Mutating a helical minibinder against a lumazine-binding protein

The starting design is a 66-residue minibinder that meets its target, a lumazine-binding protein from Rhodobacterales, through two helices. Every structure and outcome here is computed, and none has been checked by experiment.

Target sequence: MERGSREQAAMEAAESYYRAMVGGDAAALRSLFDPRAAISGHFEGDFLWQDLDGFIAETESLVGQHGEEVCVVEGFRRDGDIAWVAVRGRYSGLWFVDHLSMVEVDGRWRIVGKTFHVVT

Starting design: MNDAEYKEIIGKKIRKLERYSREIEKYKDSSPEKYEQYKAYFNITLARLKHALSQYAKFLEEEARQ

Predicted starting complex, target first:
């Protein structure tokens, strides 16, 4: 079954997110995320909530520490101008699964939220 | 967020780094998997501590202007 062009664009945005994240590319991350996006999940038993500035600062500090860069889109769903994409990737030597919530704005997918799970 | 809340967040991250350092030393010659795992925990927590310290510094500067 073929993917539509809007689904492909959402998946490409997710892949661009991964490259920007592991590269510590603040400008790329700001172009992909809404400035008020929230990043949330559990890390070592604690609930974490980050704003975008905190997330970007973290990624900048971790450049070169991710080992082999691996990104797999594991799932997606689009309903009109909203979409959800699941990405499994290597980050700081750990496996994370990220769920990206997206809204299409002016013909581009914008990440408005990320939830994550650390795979053990 | 107030001064006490910043200090609590920062203190918790410091205590985590101290624990992760001990785990890294414990496993460096006995469990490559756990060694790498605790190094990852350390690195992520250190990155977050750096940002928390930056945010606390901004808070203190703003308090001084008021």
């Amino acid at each position: 079954m073929e993917r539509g062009s809007r689904e492909q664009a959402a998946m490409e945005a997710a892949e661009s997110y991964y490259r920007a994240m592991v590269g510590g590319d603040a400008a790329a991350l700001r172009s992909l995320f809404d400035p008020r996006a929230a990043i949330s999940g559990h890390f070592e038993g604690d609930f974490l909530w980050q704003d975008l500035d905190g997330f970007i600062a973290e990624t900048e500090s971790l450049v070169g520490q991710h080992g082999e860069e691996v990104c797999v889109v594991e799932g997606f769903r689009r309903d009109g101008d909203i979409a959800w994409v699941a990405v499994r990737g290597r980050y700081s030597g750990l496996w994370f699964v990220d769920h990206l919530s997206m809204v299409e704005v002016d013909g581009r997918w914008r990440i408005v939220g990320k939830t994550f799970h650390v795979v053990t | 967020m107030n001064d006490a809340e910043y200090k609590e967040i920062i203190g918790k991250k410091i205590r985590k780094l101290e624990r992760y350092s001990r785990e890294i030393e414990k496993y460096k010659d006995s469990s490559p998997e756990k060694y790498e795992q605790y190094k990852a925990y350390f690195n992520i927590t250190l990155a977050r501590l750096k940002h928390a310290l930056s945010q606390y510094a901004k808070f203190l500067e703003e308090e001084a202007r008021q």

Helix 2 does most of the packing. Its A40, Y41 and I44 cover a patch formed by target F43, E44, S92 and L94, and its N43 hydrogen-bonds to target Q65. Further along, binder A47, R48 and H51 lie against a target helix: A47 on E58 and L62, R48 in a salt bridge with E58, and H51 on G54 and A57. Helix 1 faces an acidic edge, where binder K12 and K16 pair with target D46, and binder R19 and Y20 engage target E44.

Mutations always refer to the binder. Each variant is made from, and compared with, the best design so far, which I call the parent.

1. A47->N seems to hurt predicted binding badly. The parent's alanine rests its methyl group against target E58 and L62, whereas with asparagine the binder cannot be placed reliably. I infer that this spot between the helices poorly accommodates a larger, polar group.

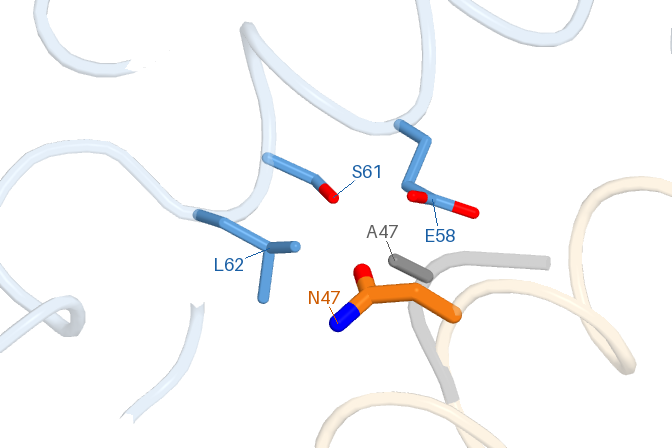
A47->N near target E58, S61 and L62, with the old side chain gray, the new one orange and target residues blue. Only one of the repeated predictions is pictured each time, with dashes for its possible hydrogen bonds; the text follows the consensus of the predictions, so the two can differ.

2. Set against the parent, K12->R/I44->V/R48->H is predicted to be the inferior binder. R12 keeps the salt bridge to target D46, but the shorter V44 holds target F43 without reaching S92. H48 leans on target F43 and L48 and offers E58 a hydrogen bond in place of a salt bridge. Binder R19 also loses its pairing with target E44. Thinner packing and lost charge pairs could both contribute.

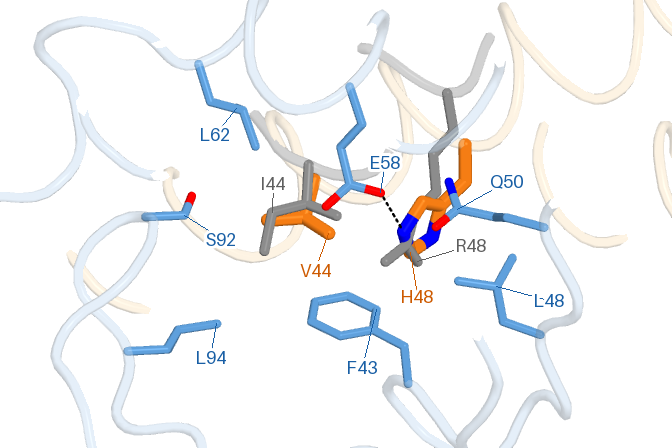
I44->V and R48->H among target F43, L48, E58 and S92.

3. With K16->A/Y20->F/A47->S, the modelled binder holds far more weakly than the parent. No dependable complex emerges, so there are no new contacts to read. The mutations remove the charge facing target D46 and the hydroxyl bonded to target E44, and add a hydroxyl beside target L62. The last echoes variant 1, though it is not isolated here.

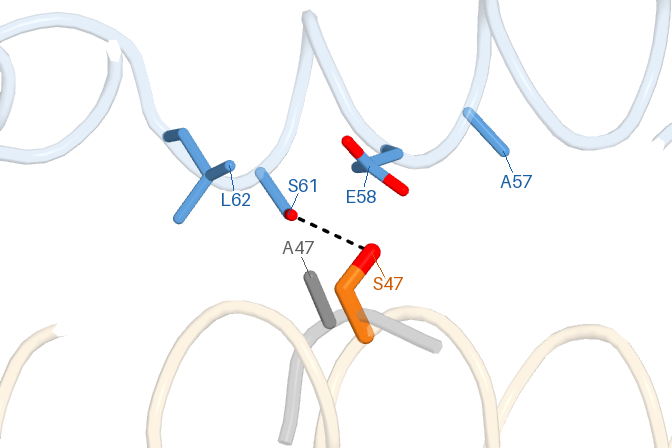
A47->S beside target A57, E58, S61 and L62.

4. The binder with A47->L underperforms the parent in predicted binding. Leucine keeps target L62 and reaches S61, but gives up the alanine's contact with E58. Binder K16 and I44 gain contacts, to no net benefit. Since a nonpolar replacement also loses, size probably matters here, with alanine letting the helices approach closely.

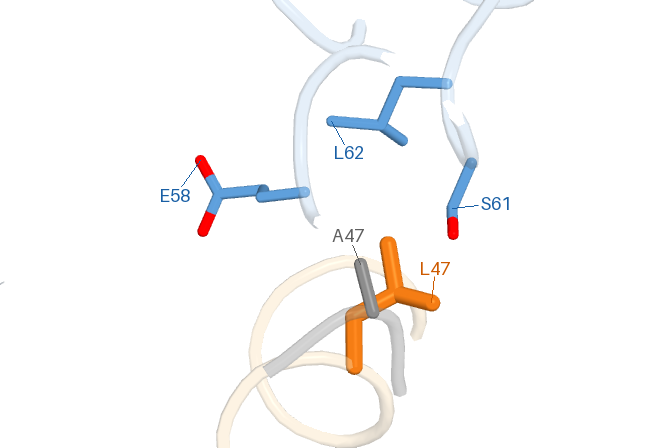
A47->L against target E58, S61 and L62.

5. Making Y41->S would probably compromise binding severely. The tyrosine spans target F43, E44 and L94. Serine still touches F43 and hydrogen-bonds to E44, but falls short of L94, and binder R19 and Y20 lose their polar links to target E44. A hydroxyl alone is apparently no substitute for the ring, which covers hydrophobic surface and may support its neighbours.

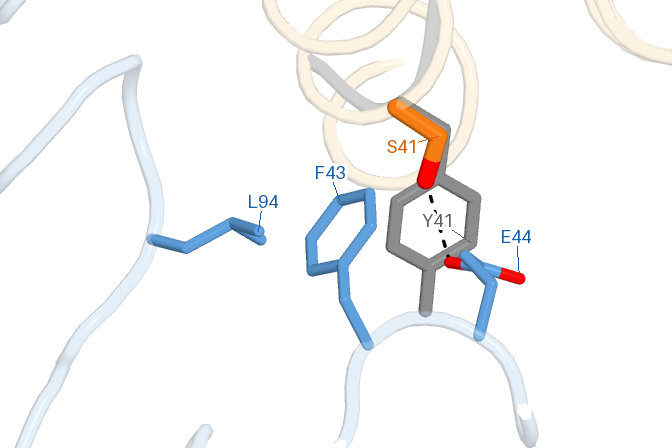
Y41->S with target F43, E44 and L94.

6. After A40->G, predicted binding improves. The alanine's contact with target L94 gives way to a hydrogen bond from the binder backbone to target S92. Glycine usually costs a helix some stability, but removing the methyl plausibly lets the main chain come close enough to the target loop to repay that cost. This variant becomes the parent.

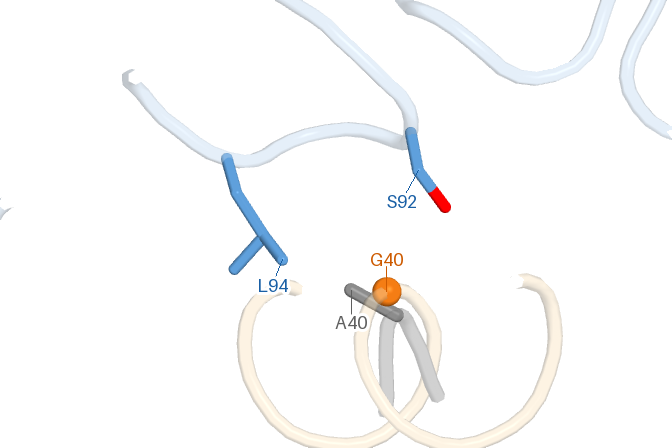
A40->G next to target S92 and L94.

7. G40->Q/A47->L/R48->S appears very damaging to predicted binding. The model finds no convincing placement for the binder. Glutamine adds bulk where the backbone meets target S92, leucine repeats an unfavourable substitution, and serine cannot form a salt bridge with target E58. Any of these could contribute.

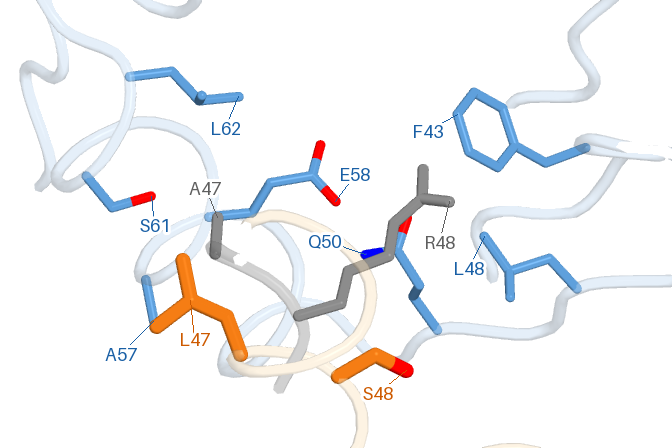
A47->L and R48->S with target L48, E58, S61 and L62.

8. Y20->F/Q37->E/H51->Y is about level with the parent in computed binding. F20 stays against target E44 without the hydrogen bond, and E37, like the glutamine, only grazes target L94. Y51 extends the histidine's footprint from target G54 and A57 to D53. Either these changes matter little or they cancel, and the parent is retained.

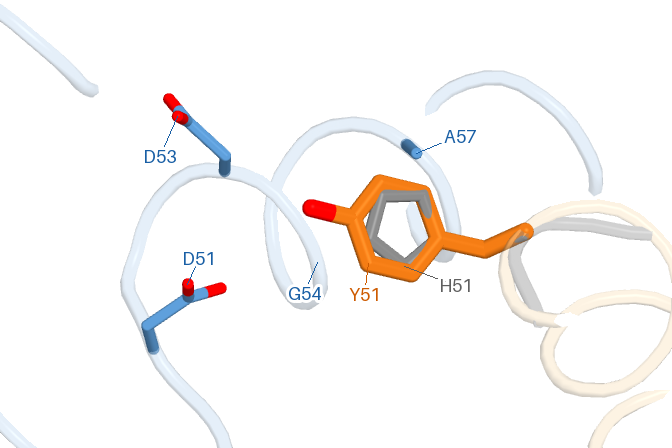
H51->Y over target D51, D53, G54 and A57.

9. Y20->N/L46->H/H51->Y is predicted to bind more strongly than the parent. Y51 again covers target D53, G54 and A57, a sensible place for a flat ring because glycine leaves the helix surface open. Binder Q37 now settles against target L94. Meanwhile N20 only brushes target E44, binder R19 and Y41 lose their polar bonds to it, and position 46 makes no lasting contact before or after. The contacts do not fully explain the gain, and since Y51 was also in variant 8, I cannot credit it alone. All three mutations pass into the new parent.

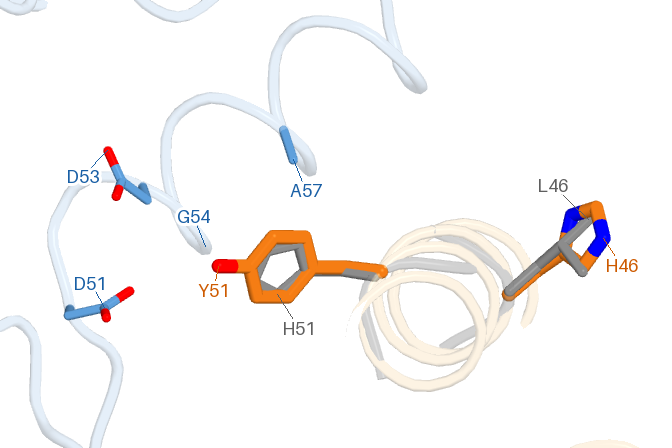
H51->Y and L46->H, with target D51, D53, G54 and A57.

10. The binder carrying G40->S/N43->Q/R48->K is expected to bind less well than the parent. S40 hydrogen-bonds to the backbone of target S92 and touches L94, while binder Q37 loses L94. Q43 bonds to target Q65 and S92, and K48 keeps the salt bridge to target E58. These look like reasonable contacts and leave the loss largely unexplained, though restoring a side chain at position 40 may undo the close approach.

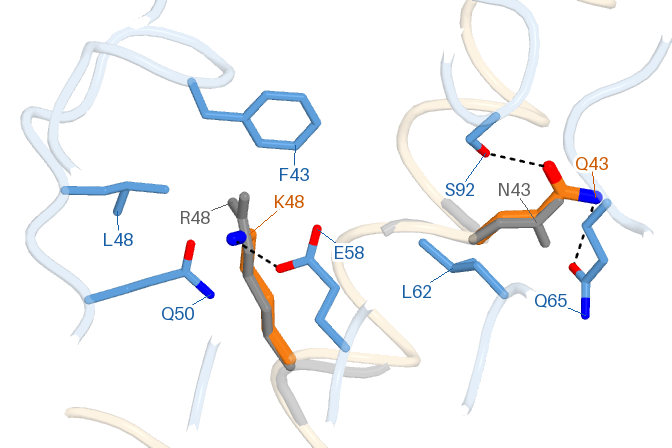
R48->K and N43->Q with target L48, E58, Q65 and S92.

11. Introducing A47->L into this parent would, by prediction, weaken binding sharply. Leucine again trades target E58 for S61 while keeping L62. Binder R48 loses its packing against target E58, and Y51 slips off target A57, with new hydrogen bonds elsewhere failing to compensate. This looks like a bulky side chain wedging the helices apart.

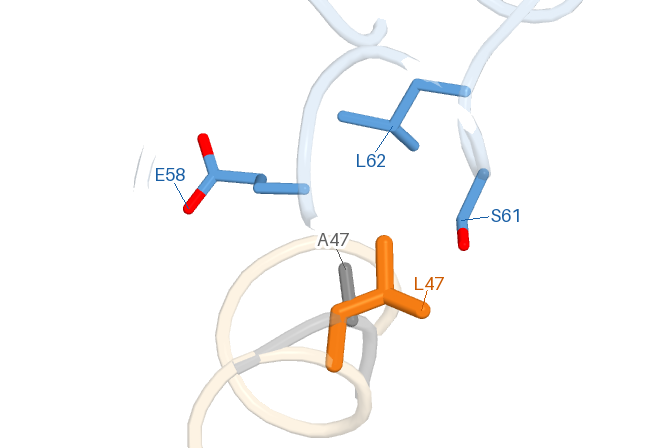
A47->L beside target E58, S61 and L62.

12. Following K16->L/T45->F/A47->Q, modelled binding drops steeply. L16 forfeits the salt bridge to target D46. F45 reaches target F43 and L48, where threonine made only glancing contact with F43 and E44. Q47 keeps target E58 and L62 and adds a hydrogen bond to S61, but binder R48 again loses its packing against E58. I suspect crowding at position 47, although the other mutations may share the cost.

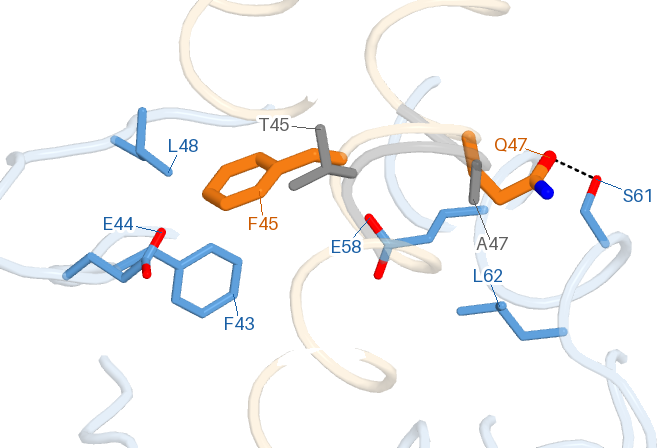
A47->Q and T45->F with target F43, L48, E58, S61 and L62.

13. K16->E/A47->E/K50->R looks strongly detrimental to predicted binding. The complex is too uncertain to assign contacts. In the parent, K16 pairs with target D46 and K50 only skims target S61. A glutamate at position 47 would bring both bulk and like charge up against target E58, making it a plausible cause.

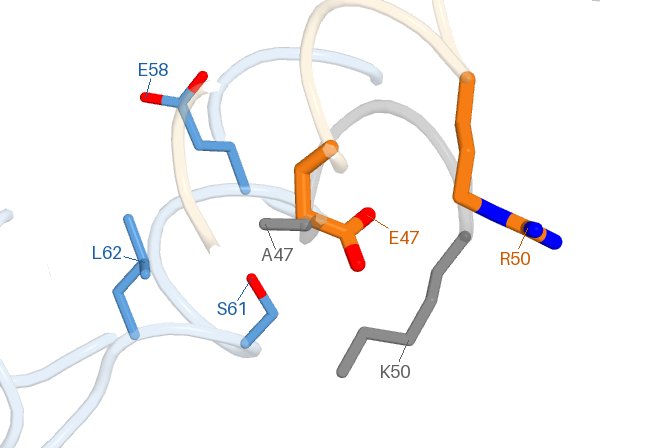
A47->E and K50->R near target E58, S61 and L62.

14. Compared with the parent, I44->M/A47->V/R48->L is far inferior in predicted binding. The parent's I44 sits among target F43, Y91, S92 and F96, of which methionine retains only F43 and F96. V47 adds a contact with target S61, while L48 abandons target E58 for the target's own L48. Binder Q37 and Y51 also lose some packing. Hydrophobic character is evidently not enough here, and shape and charge probably count too.

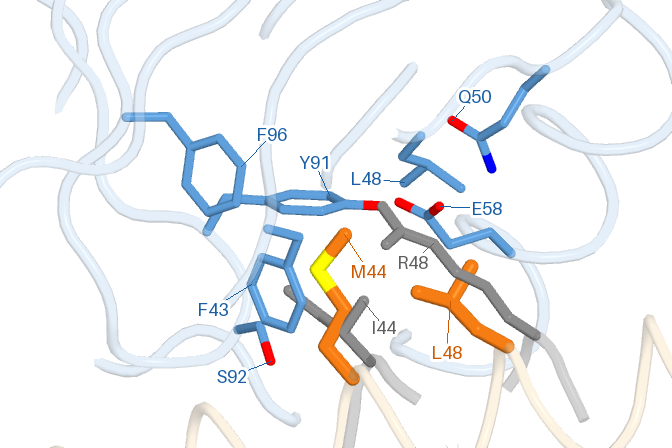
I44->M and R48->L among target F43, L48, E58, Y91, S92 and F96.

15. Q37->A/R48->E/K50->E gives a binder predicted to hold more weakly than the parent. A37 is left with only marginal contact to target L94, while E50 gains a hydrogen bond to target S61. E48 lies against target L48 and puts a negative charge near target E58. Turning that salt bridge into a repulsion is the simplest explanation, though it is not tested alone.

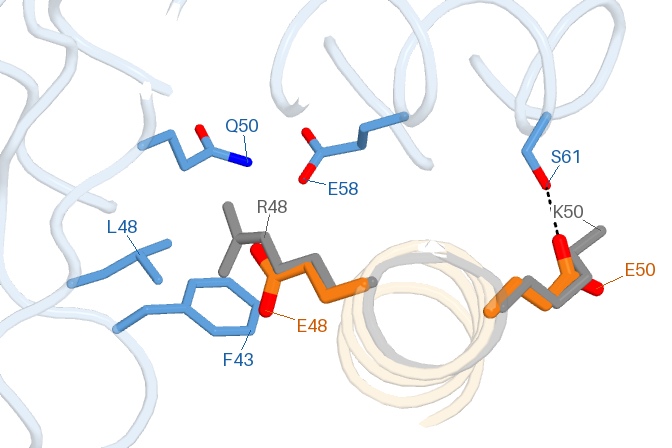
R48->E and K50->E with target L48, E58 and S61.

16. The binder with R48->P falls far short of the parent in computed binding. It no longer adopts a well-defined position on the target. Proline removes the salt bridge and packing with target E58, and is also likely to distort helix 2, so this result cannot tell us the value of the charge alone.

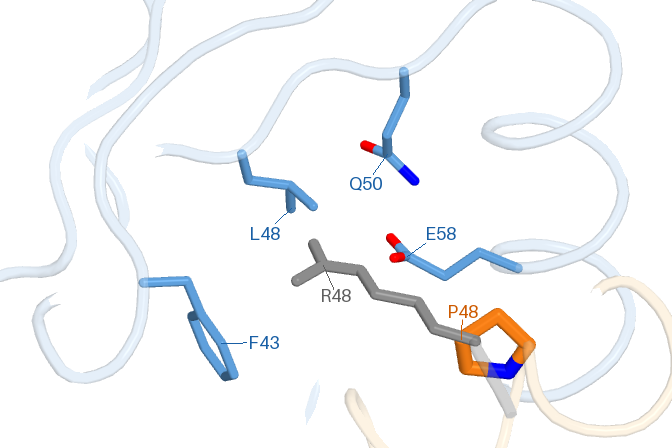
R48->P near target F43, L48, Q50 and E58.

17. With N20->T/Y41->E/Y51->F, binding would probably be impaired. T20 gains a hydrogen bond to target E44, and F51 covers the same target residues as tyrosine, D53, G54 and A57. E41 stays against target F43 and E44, but loses L94 and brings like charge close to E44. Given variant 5, losing the ring at position 41 is the likeliest cause.

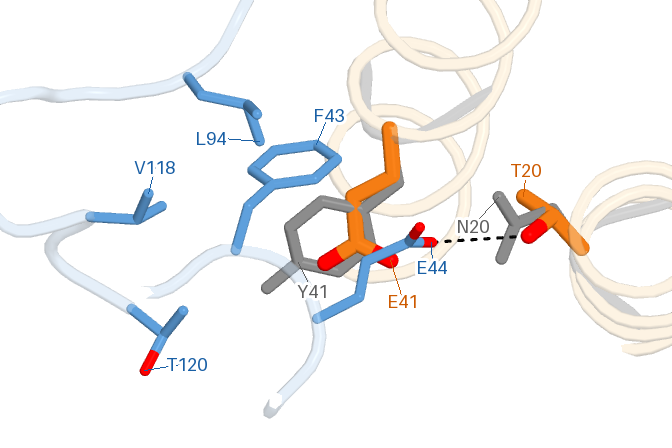
Y41->E and N20->T with target F43, E44, L94 and V118.

18. After K16->E, predicted binding is essentially unchanged. The salt bridge to target D46 is gone, and the glutamate sits near both D46 and E44 of the target. The contacts would suggest a penalty, but perhaps water screens the charges at this edge. The result shifts suspicion in variant 13 toward its other mutations, especially A47->E. The parent keeps its lysine.

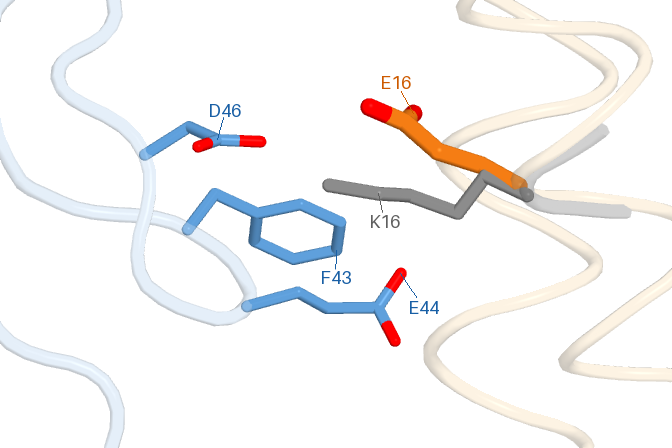
K16->E near target F43, E44 and D46.

19. K16->R/Y41->L/I44->L seems to reduce predicted binding. R16 forms salt bridges with target E44 and D46, L41 touches the same target residues as tyrosine, and L44 keeps the isoleucine's partners while adding target E58. Only binder Q37 loses its contact, with target L94, so the contacts explain little. The leucines may simply fit the patch less closely than the residues they replace.

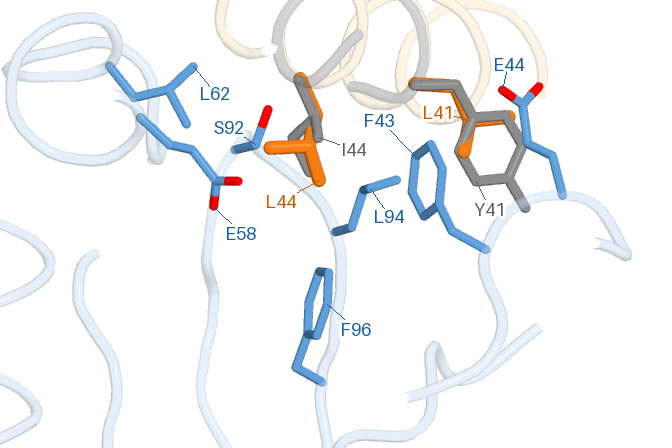
I44->L and Y41->L among target F43, E44, E58, S92, L94 and F96.

The best design overall is variant 9, which carries Y20->N/A40->G/L46->H/H51->Y relative to the start. Its interface is modelled with confidence, and it is predicted to bind far better than the starting design.

Final design: MNDAEYKEIIGKKIRKLERNSREIEKYKDSSPEKYEQYKGYFNITHARLKYALSQYAKFLEEEARQ

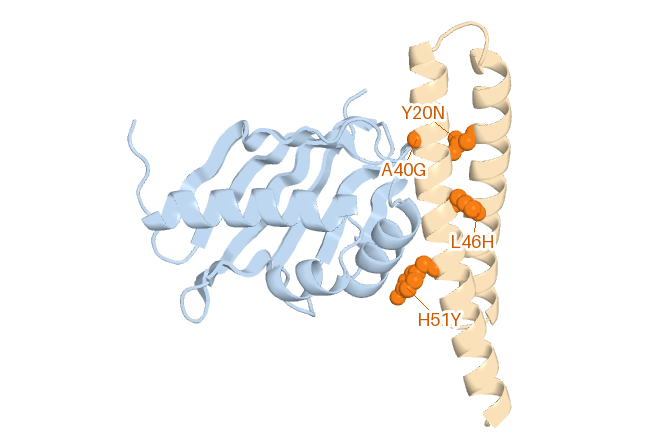
The whole final complex, with the target pale blue, the binder pale orange and the side chains that differ from the start as orange spheres.

On this target, the predictions favor a closely seated helix 2, with small residues where it approaches most tightly. Glycine at binder position 40 allows a backbone hydrogen bond to target S92, and is the only improvement traced to a single mutation. Alanine at binder position 47 fits against target E58 and L62. Every variant replacing it fares worse, including those with asparagine or leucine alone.

Around these, the predictions favor larger side chains of the right shape: binder Y41 across target F43, E44 and L94, and binder I44 among target F43, Y91, S92 and F96. Arginine is preferred at binder position 48, opposite target E58, although the evidence for I44 and R48 comes mostly from combined mutations. Binder Y51 lies well over target D53, G54 and A57, but its own benefit is unproven. Binder Q37 on target L94 and N43 bonded to target Q65 round out the helix 2 contacts. The charge pairs of helix 1 seem to matter less, since reversing K16 alone makes little predicted difference.

The changes to avoid are added bulk or polarity at binder position 47, loss of the ring at 41, proline at 48, and probably a side chain at 40 or an acid facing target E58. Extra contacts elsewhere are not predicted to make up for a poorer fit along helix 2.